# A minibinder along the edge of a DUF2141 domain

The target is a DUF2141 domain-containing protein from Ferrimonas, and the binder is a 68-residue minibinder. All structures here are computed, and each outcome rests on a prediction about the interface, with no affinity measured.

Target sequence: MTKQTLGLTLSALLLSLPAKSADLTISVNELRNQQGSLLLALFDNPKAYDNLDEKGAVASLALRPMIGGNTVTLRDLPPGQYVITALHDENRNEQLDTNKRGFPIEGYGYSRNAGALETPKFSEAAFSLTPGNATESIKLIYIK

Starting design: RLRVEFEFVVEGETFPFPADLDSDDDGNPVFDEASVEALISEFRERFPDSEEAEQAIDQLEFFRRRRR

Computed backbone of the complex, before any changes:
């Protein structure tokens, strides 16, 4: 394999200079059951994130929740700063129920596994998406 | 539109399923209906007793139910 020739594809090597786009694989784990819907959203805008404004999200997706794992790949994203939100709407009533203290009583999670008892700021949950392939793994939290 | 890809693993075999995310309010993937029917049929024919196949079918049916 030469080369011209060199089987190297140093290409890859070299000629694989970072593309201007990125692929993002989102994996959501630790669901407590498979009821309802798993709602994912991707934000690149702190204001839209702060308001949980689905129309301001880069992407939103509803999945059937699976305990064995929930994985999806988003293709051709611009590099940048992003936050992923995940909500497990167990009741299928399309309403996010909260306890008396205002916390969701259904599962939730954020990129970088940010936040525990309160919603993280964009900067706390944000990760940098660089050209190439990236993976973010989110573990859901349920508060009773 | 944003391209999205799902992967179903059934009995050790990987089945990619490409779709697009619309900019509508629901987060419902846009896909080719004939491709969904073909994939469901393949799961039922090749893996009739597989729990993994039934879960994949359930995911595909979930997507179909949520389309406009």
């Amino acid at each position: 394999m030469t080369k011209q020739t060199l089987g190297l594809t140093l290409s890859a090597l070299l000629l694989s200079l970072p593309a201007k786009s990125a692929d993002l694989t989102i994996s959501v784990n630790e669901l407590r059951n498979q009821q309802g819907s798993l709602l994912l959203a991707l934000f690149d805008n702190p204001k839209a994130y702060d308001n949980l404004d689905e129309k301001g999200a880069v992407a939103s997706l509803a999945l059937r929740p699976m305990i064995g794992g929930n994985t999806v790949t988003l293709r051709d994203l611009p590099p940048g700063q992003y936050v992923i939100t995940a909500l497990h709407d167990e009741n299928r009533n399309e309403q996010l129920d909260t306890n008396k203290r205002g916390f969701p009583i259904e599962g939730y999670g954020y990129s970088r596994n940010a936040g525990a008892l309160e919603t993280p700021k964009f900067s706390e949950a944000a990760f940098s998406l660089t050209p190439g392939n990236a993976t973010e793994s989110i573990k859901l939290i349920y508060i009773k | 539109r944003l391209r999205v890809e799902f992967e179903f693993v059934v009995e050790g075999e990987t089945f990619p399923f490409p779709a697009d995310l619309d900019s509508d309010d629901d987060g419902n993937p846009v896909f080719d209906e004939a491709s969904v029917e073909a994939l469901i049929s393949e799961f039922r024919e090749r893996f009739p007793d597989s729990e993994e196949a039934e879960q994949a079918i359930d995911q595909l049916e979930f997507f179909r139910r949520r389309r406009r």

The binder's first strand pairs with a target strand, backbone to backbone, from Arg3 to the target's Arg75 and from Glu5 to its Thr73. Arg3 also forms a salt bridge with the target's Asp76, and Glu5 with its Arg75. The binder's Leu2, Val4, Phe6, Leu21 and Pro29 cover a hydrophobic patch made of the target's Leu61, Leu63, Val72, Leu74 and Leu77, while its second helix lies across the target's Ala62, Leu63, Arg64 and Met66.

Each mutant is made from the best design so far and compared with it. All edits are to the binder.

## The paired strand and its surroundings

Which is predicted to bind more tightly, the starting design or a mutant with arginine 3 to tyrosine, glycine 27 to alanine, glutamine 55 to arginine and arginine 66 to leucine? The starting design, by far. The mutant has no dependable modelled position on the target. Tyrosine cannot replace Arg3's salt bridge to the target's Asp76, but the other edits also alter contacting residues, so the cause stays open.

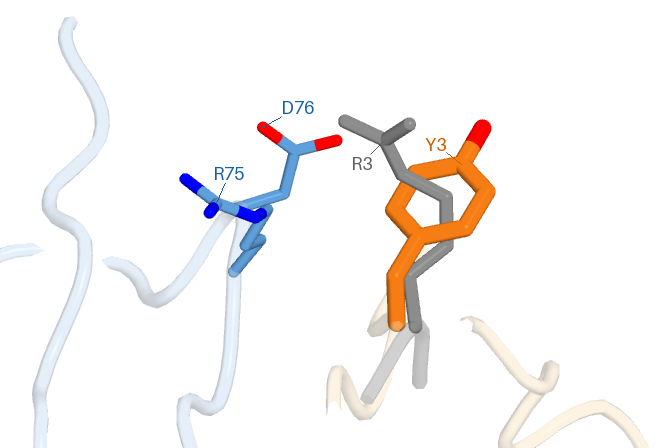
Arginine 3 to tyrosine beside Arg75 and Asp76, with the old side chain gray, the new one orange and the target's residues blue. The close-ups each come from a single predicted structure, whose polar contacts are dashed; the text follows the consensus of the predictions, so the two can differ.

Do leucine 2 to tyrosine and glutamine 55 to glutamate do anything to predicted binding? Yes, they weaken it greatly. Leu2 rests on the target's Leu74 and Leu77, whereas Tyr2 leaves Leu74 and touches Val58, Leu77 and Pro78, so the ring may fit the patch less snugly. Glu55 still meets the target's Met66, though it brings a charge against that nonpolar side chain.

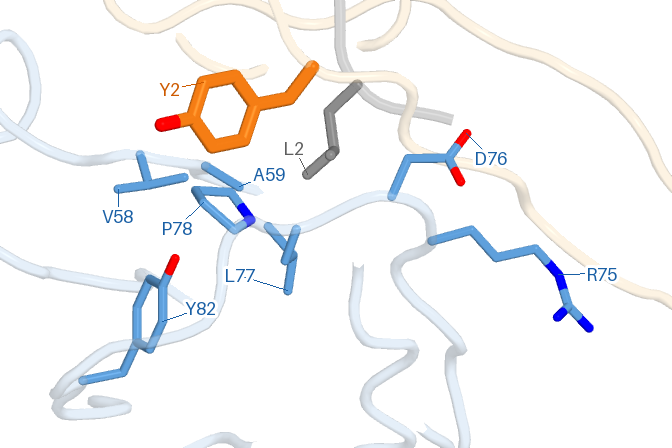
Leucine 2 to tyrosine among target residues including Val58, Leu77 and Pro78.

Up, down or flat: predicted binding after glutamate 5 to lysine and glycine 27 to asparagine? Far down. Lys5 keeps the backbone bond to the target's Thr73, but puts a positive charge beside Arg75 where there was a salt bridge, a plausible source of repulsion. Asn27 lacks the glycine's backbone bond to the target's Ala62, and Pro29 comes off the target's Leu61.

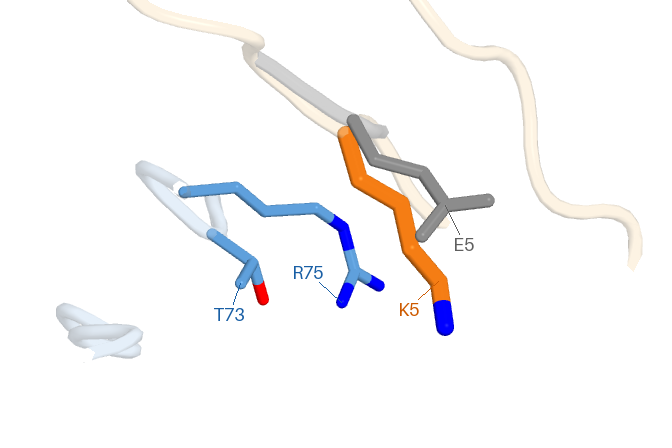
Glutamate 5 to lysine beside the target's Thr73 and Arg75.

Do glutamate 5 to arginine and arginine 65 to lysine hurt predicted binding? Yes, they hurt it. Arg5 also crowds the target's Arg75 with like charge, although it finds a salt bridge to Asp76 that may soften the cost. Val4 loses the target's Val72. Neither residue at position 65 makes steady contact, which points to the charge reversal.

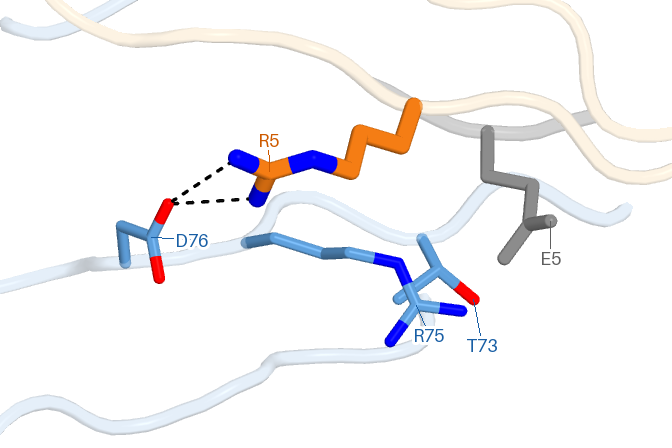
Glutamate 5 to arginine with the target's Thr73, Arg75 and Asp76.

What happens to binding with phenylalanine 8 to tyrosine and glycine 27 to asparagine? It is predicted to go up, and this mutant becomes the best design so far. Phe8 has no steady partner, but Tyr8 leans on the target's Met66. Glu7 extends the strand pairing to the target's Thr71, Glu51 meets its Ile67, and Gln55 bonds to that residue's backbone.

These gains seem to outweigh the loss of Val4's contact with the target's Val72, Phe62's with its Leu63 and the glycine's bond to its Ala62. Asn27 only grazes the target, so Tyr8 is the likelier contributor, though neither edit is tested alone. Both are carried forward.

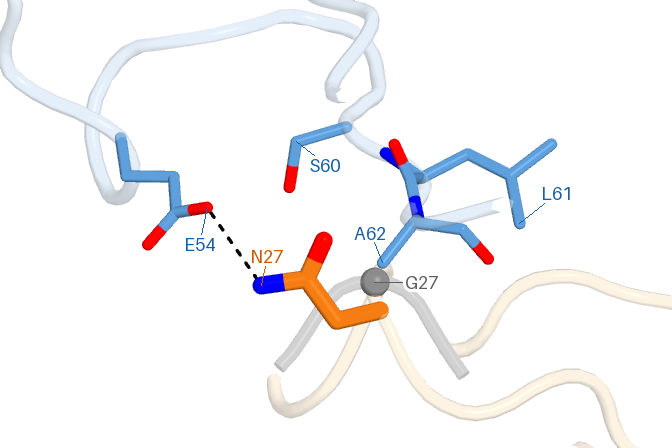
Glycine 27 to asparagine near the target's Glu54, Ser60, Leu61 and Ala62.

## The second helix and the loops

Are arginine 3 to tyrosine and glutamine 59 to tyrosine expected to make a weaker binder? Yes, much weaker. The mutant cannot be placed reliably. Arg3 lies along the target's Arg75, while Gln59 bonds to the backbone of its Arg64 and fits against Arg64 and Met66. A rigid ring may be awkward in either place.

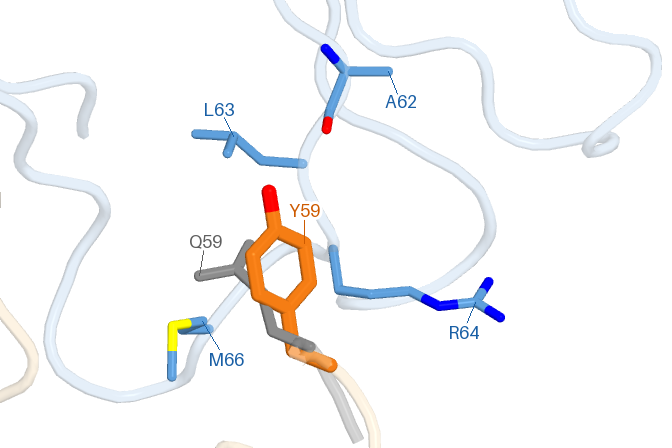
Glutamine 59 to tyrosine, laid onto the earlier design's pose, near the target's Ala62, Leu63, Arg64 and Met66.

Compare the best design so far with a mutant carrying leucine 2 to methionine, leucine 21 to valine, asparagine 27 to glycine and aspartate 58 to asparagine: which should bind more tightly? The unedited design, by a wide predicted margin. No convincing complex emerges for the mutant. Both leucines cover the hydrophobic patch, and the shorter valine may fall short of the target's Leu61. Neutral Asn58 also cannot keep the salt bridge to its Arg64.

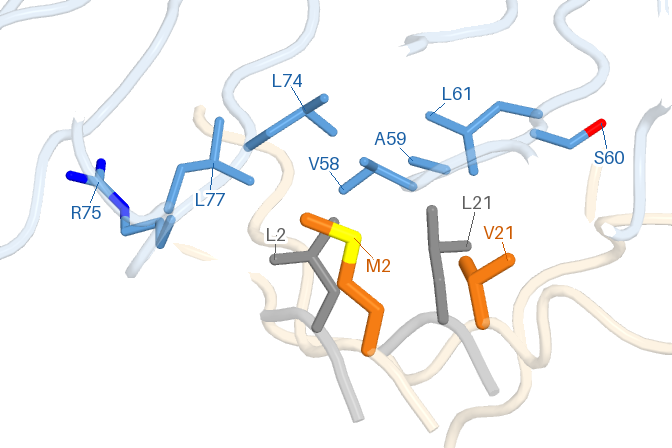
Leucine 2 to methionine and leucine 21 to valine near the target's Leu61, Leu74 and Leu77.

Do aspartate 26 to asparagine and alanine 56 to serine change predicted binding at all? Yes, they weaken it. Before and after, loop position 26 only brushes the target's Ser60, and helix position 56 its Met66. Elsewhere Phe62 regains the target's Leu63, but Glu7, Tyr8 and Glu51 let go of its Thr71, Met66 and Ile67. The edited residues' own contacts do not explain this shift.

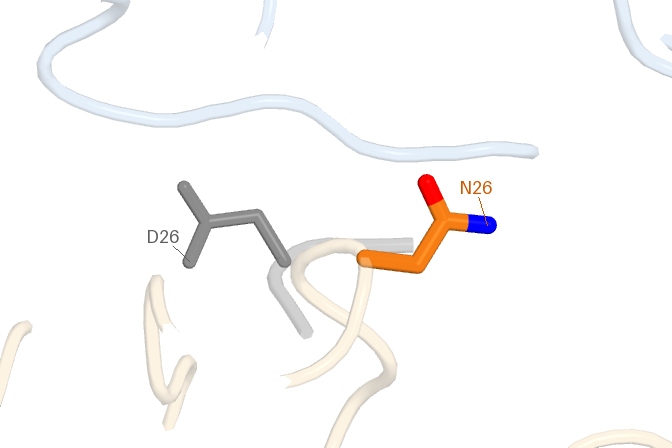
Aspartate 26 to asparagine, with the old binder laid onto the new pose and no target residue close enough to draw.

Is predicted binding up, down or flat after glutamate 5 to isoleucine, glutamate 51 to tyrosine, glutamine 55 to glutamate and arginine 66 to histidine? Sharply down. Ile5 keeps the strand pairing and touches the target's Thr73 and Arg75, but forms no salt bridge. Tyr51 trades the target's Ile67 for a hydrogen bond to its Gln34.

Glu55 retains only the target's Met66, losing Gln34 and Ile67, perhaps because glutamate lacks glutamine's hydrogen-bond donor. Position 66 has no steady partner either way, and Asp58 loses its salt bridge to the target's Arg64.

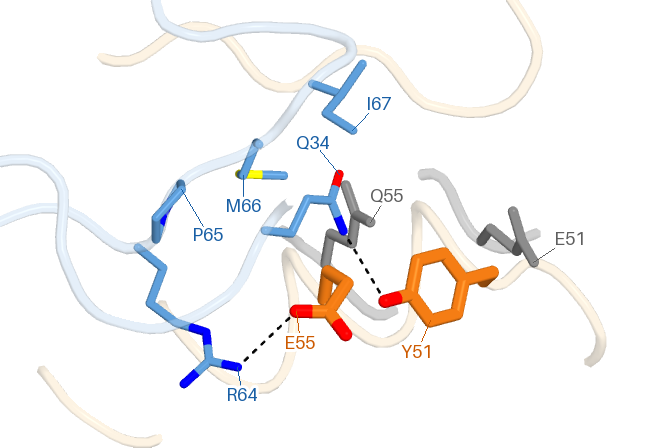
Glutamine 55 to glutamate and glutamate 51 to tyrosine near the target's Gln34, Met66 and Ile67.

Do valine 10 to isoleucine, asparagine 27 to glycine, proline 29 to isoleucine and glutamine 59 to asparagine harm modelled binding? Yes, severely. Position 10 stays off the interface and position 27 remains marginal. Ile29 hardly reaches the target's Leu61, which Phe6 also leaves. Here Asn59 keeps the target's Met66 but loses Arg64, and the helix slips from Ile67. Phe62 regains the target's Leu63, but the losses are widespread and cannot be traced to one edit.

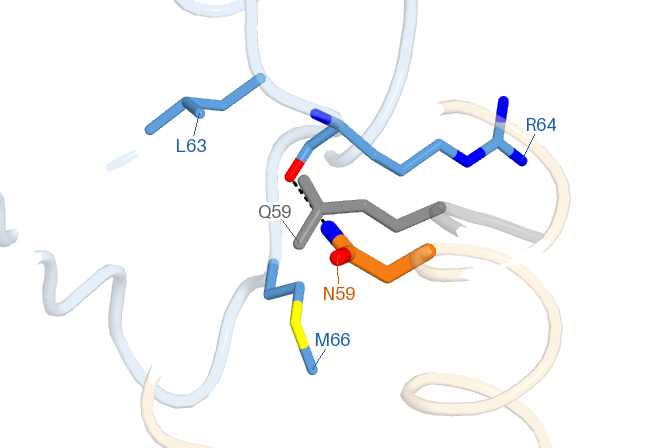
Glutamine 59 to asparagine beside the target's Leu63, Arg64 and Met66.

What becomes of binding with aspartate 24 to glutamate and proline 29 to leucine? It is predicted to stay about the same, so neither edit is kept. Loop position 24 makes no steady contact in either form. Leu29 only skims the target's Leu61 and Glu7 loses its bond to Thr71, but Leu21 gains the target's Ala59 and Phe62 its Leu63. The changes may roughly cancel.

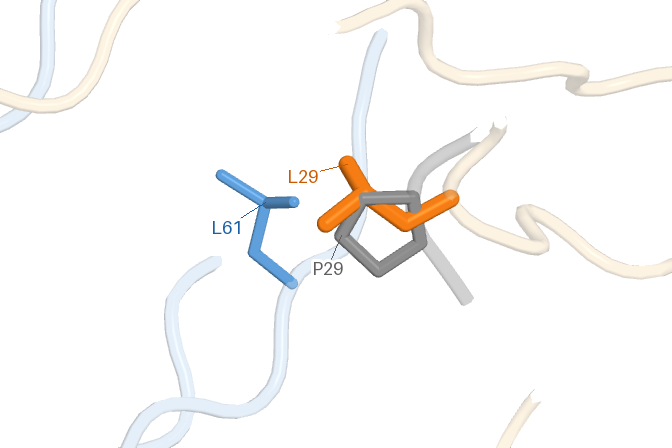
Proline 29 to leucine beside the target's Leu61.

Do arginine 3 to leucine, aspartate 26 to proline, asparagine 27 to glutamate and arginine 65 to leucine give a weaker binder in the prediction? Yes, far weaker. Leu3 preserves the contacts with the target's Arg75, and position 65 stays unengaged. Pro26 gains the target's Lys55, Ala57 and Ala59 and a backbone bond to Ser60, but Glu27 presses against the like-charged Glu54.

Leu21, Phe62 and Arg66 also add contacts, while Phe6, Glu7 and Tyr8 lose the target's Leu61, Thr71 and Met66. Repulsion and a loosened first strand may outweigh the new packing.

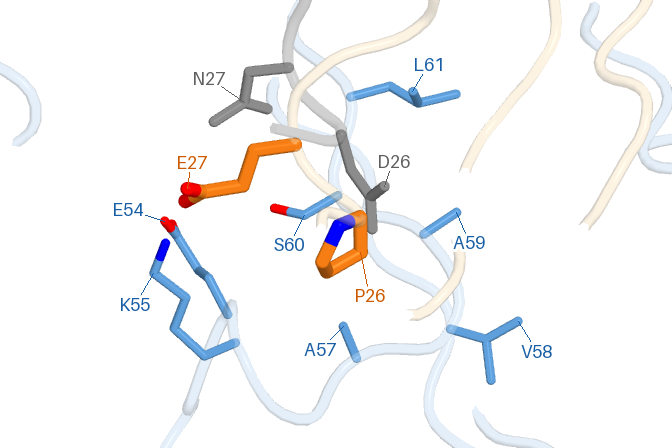
Aspartate 26 to proline and asparagine 27 to glutamate along the target's Glu54, Lys55, Ala57, Ala59 and Ser60.

## The face around the target's Leu63

Which has the tighter predicted binding, the best design so far or a mutant with phenylalanine 6 to alanine, aspartate 24 to glutamate, glutamine 55 to alanine and phenylalanine 62 to valine? The unedited design, by far. The mutant's placement is uncertain. Phe6 spans the target's Leu61, Leu63 and Val72, Phe62 covers its Ala62 and Arg64, and Gln55 holds its Gln34, Met66 and Ile67. Shrinking them probably leaves gaps, whereas Glu24 has already appeared without apparent harm.

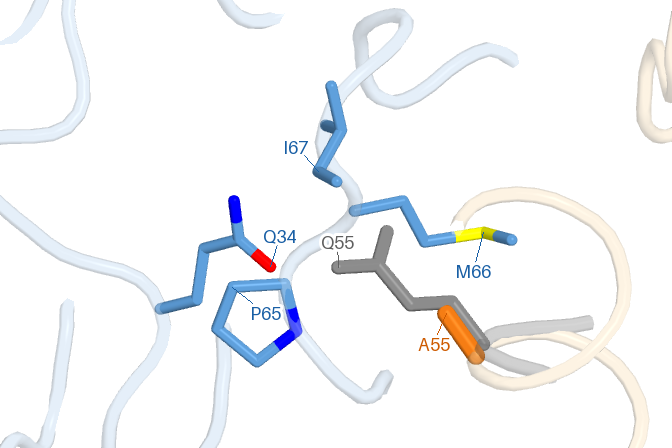
Glutamine 55 to alanine, laid onto the earlier design's pose, near the target's Gln34, Met66 and Ile67.

Do arginine 3 to glutamate, phenylalanine 6 to serine, aspartate 24 to asparagine and asparagine 27 to threonine have any effect on predicted binding? Yes, they weaken it drastically. Again no trustworthy complex is obtained. Small, polar serine is a poor substitute for a ring on the hydrophobic patch, and Glu3 could repel the target's Asp76. Positions 24 and 27 have little contact to lose.

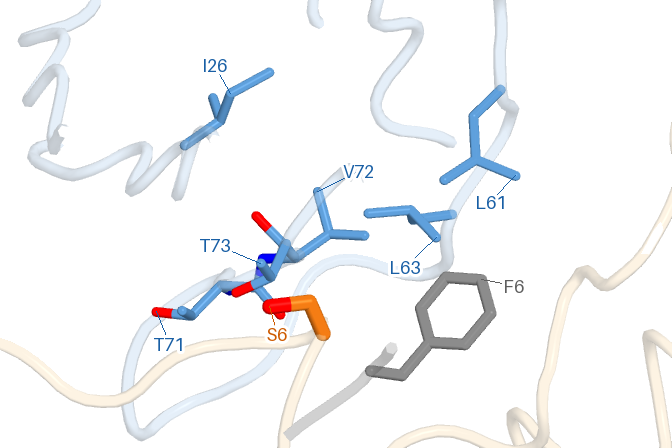
Phenylalanine 6 to serine, laid onto the earlier design's pose, facing the target's Leu61, Leu63 and Val72.

Up, down or flat: expected binding after glutamate 7 to glutamine and phenylalanine 63 to valine? Steeply down. The binding arrangement is left unresolved. Glu7 bonds to the target's Thr71 through its backbone, which glutamine could also do, and Phe63 rests on the target's Leu63. Valine may be too small there, but the contacts do not settle the cause.

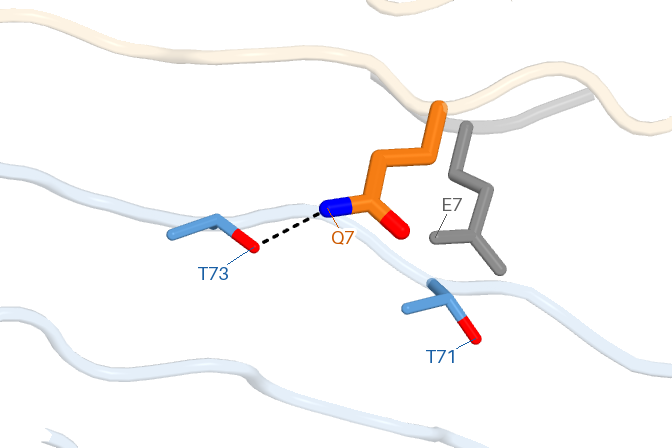
Glutamate 7 to glutamine beside the target's Thr71 and Thr73.

Do valine 36 to leucine, glutamine 59 to asparagine, phenylalanine 63 to isoleucine and arginine 67 to serine hurt predicted binding? No, they help, and all are kept. Position 36, in the first helix, and position 67, at the tail, make no steady contact. This time Asn59 preserves the backbone bond to the target's Arg64 and the packing on Arg64 and Met66.

Ile63 gives up the target's Leu63, but Phe62 takes it over, so a ring at 63 appears dispensable in this setting. Arg66 gains the target's Ala62, while Phe6 loses its Leu61. The helix may sit better, though no single edit can be credited.

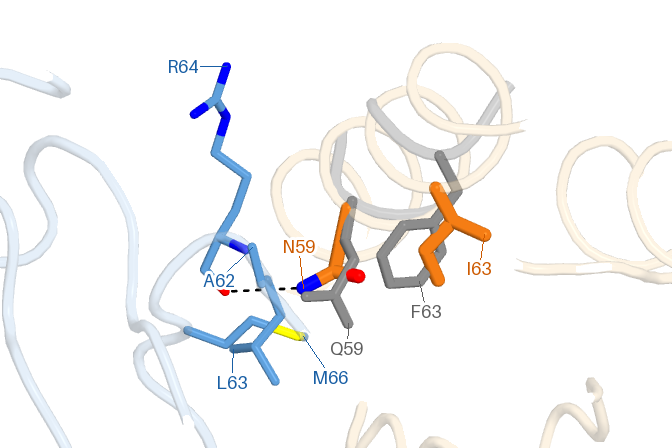
Glutamine 59 to asparagine and phenylalanine 63 to isoleucine near the target's Ala62, Leu63, Arg64 and Met66.

## What the target wants

The best design overall carries Tyr8, Asn27, Leu36, Asn59, Ile63 and Ser67, and is predicted to bind better than the start, with a confidently modelled interface.

Final design: RLRVEFEYVVEGETFPFPADLDSDDDNNPVFDEASLEALISEFRERFPDSEEAEQAIDNLEFIRRRSR

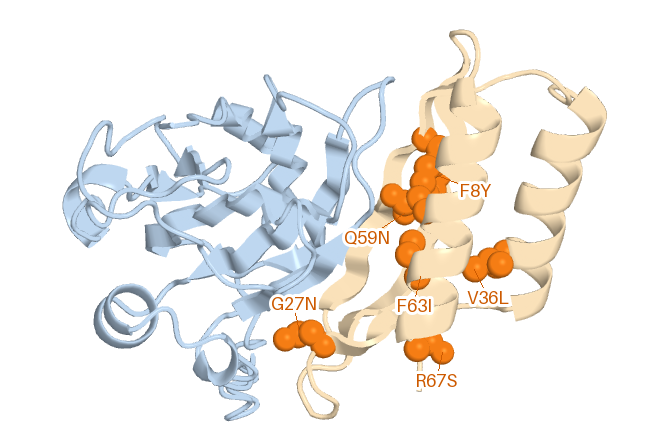
The final complex, with the target pale blue, the binder pale orange and side chains that differ from the start as orange spheres.

The predictions favor a binder strand paired through positions 3, 5 and 7 with the target's Arg75, Thr73 and Thr71. Its charges should complement the target's, with Glu5 for Arg75 and Arg3 for Asp76. Aliphatic Leu2, Val4 and Leu21 suit the patch around the target's Leu61, Leu74 and Leu77, and Tyr8 reaches its Met66.

On the helix, they favor amides at 55 and 59 that bond to the target's backbone at Ile67 and Arg64, an acid at 58 for Arg64, and a ring at 62 over Ala62, Leu63 and Arg64.

They argue against a positive charge at binder position 5, tyrosine at 2 or 3, small residues at 6, and glutamate at 27 or 55. Because every edit comes with others, these preferences remain inferences.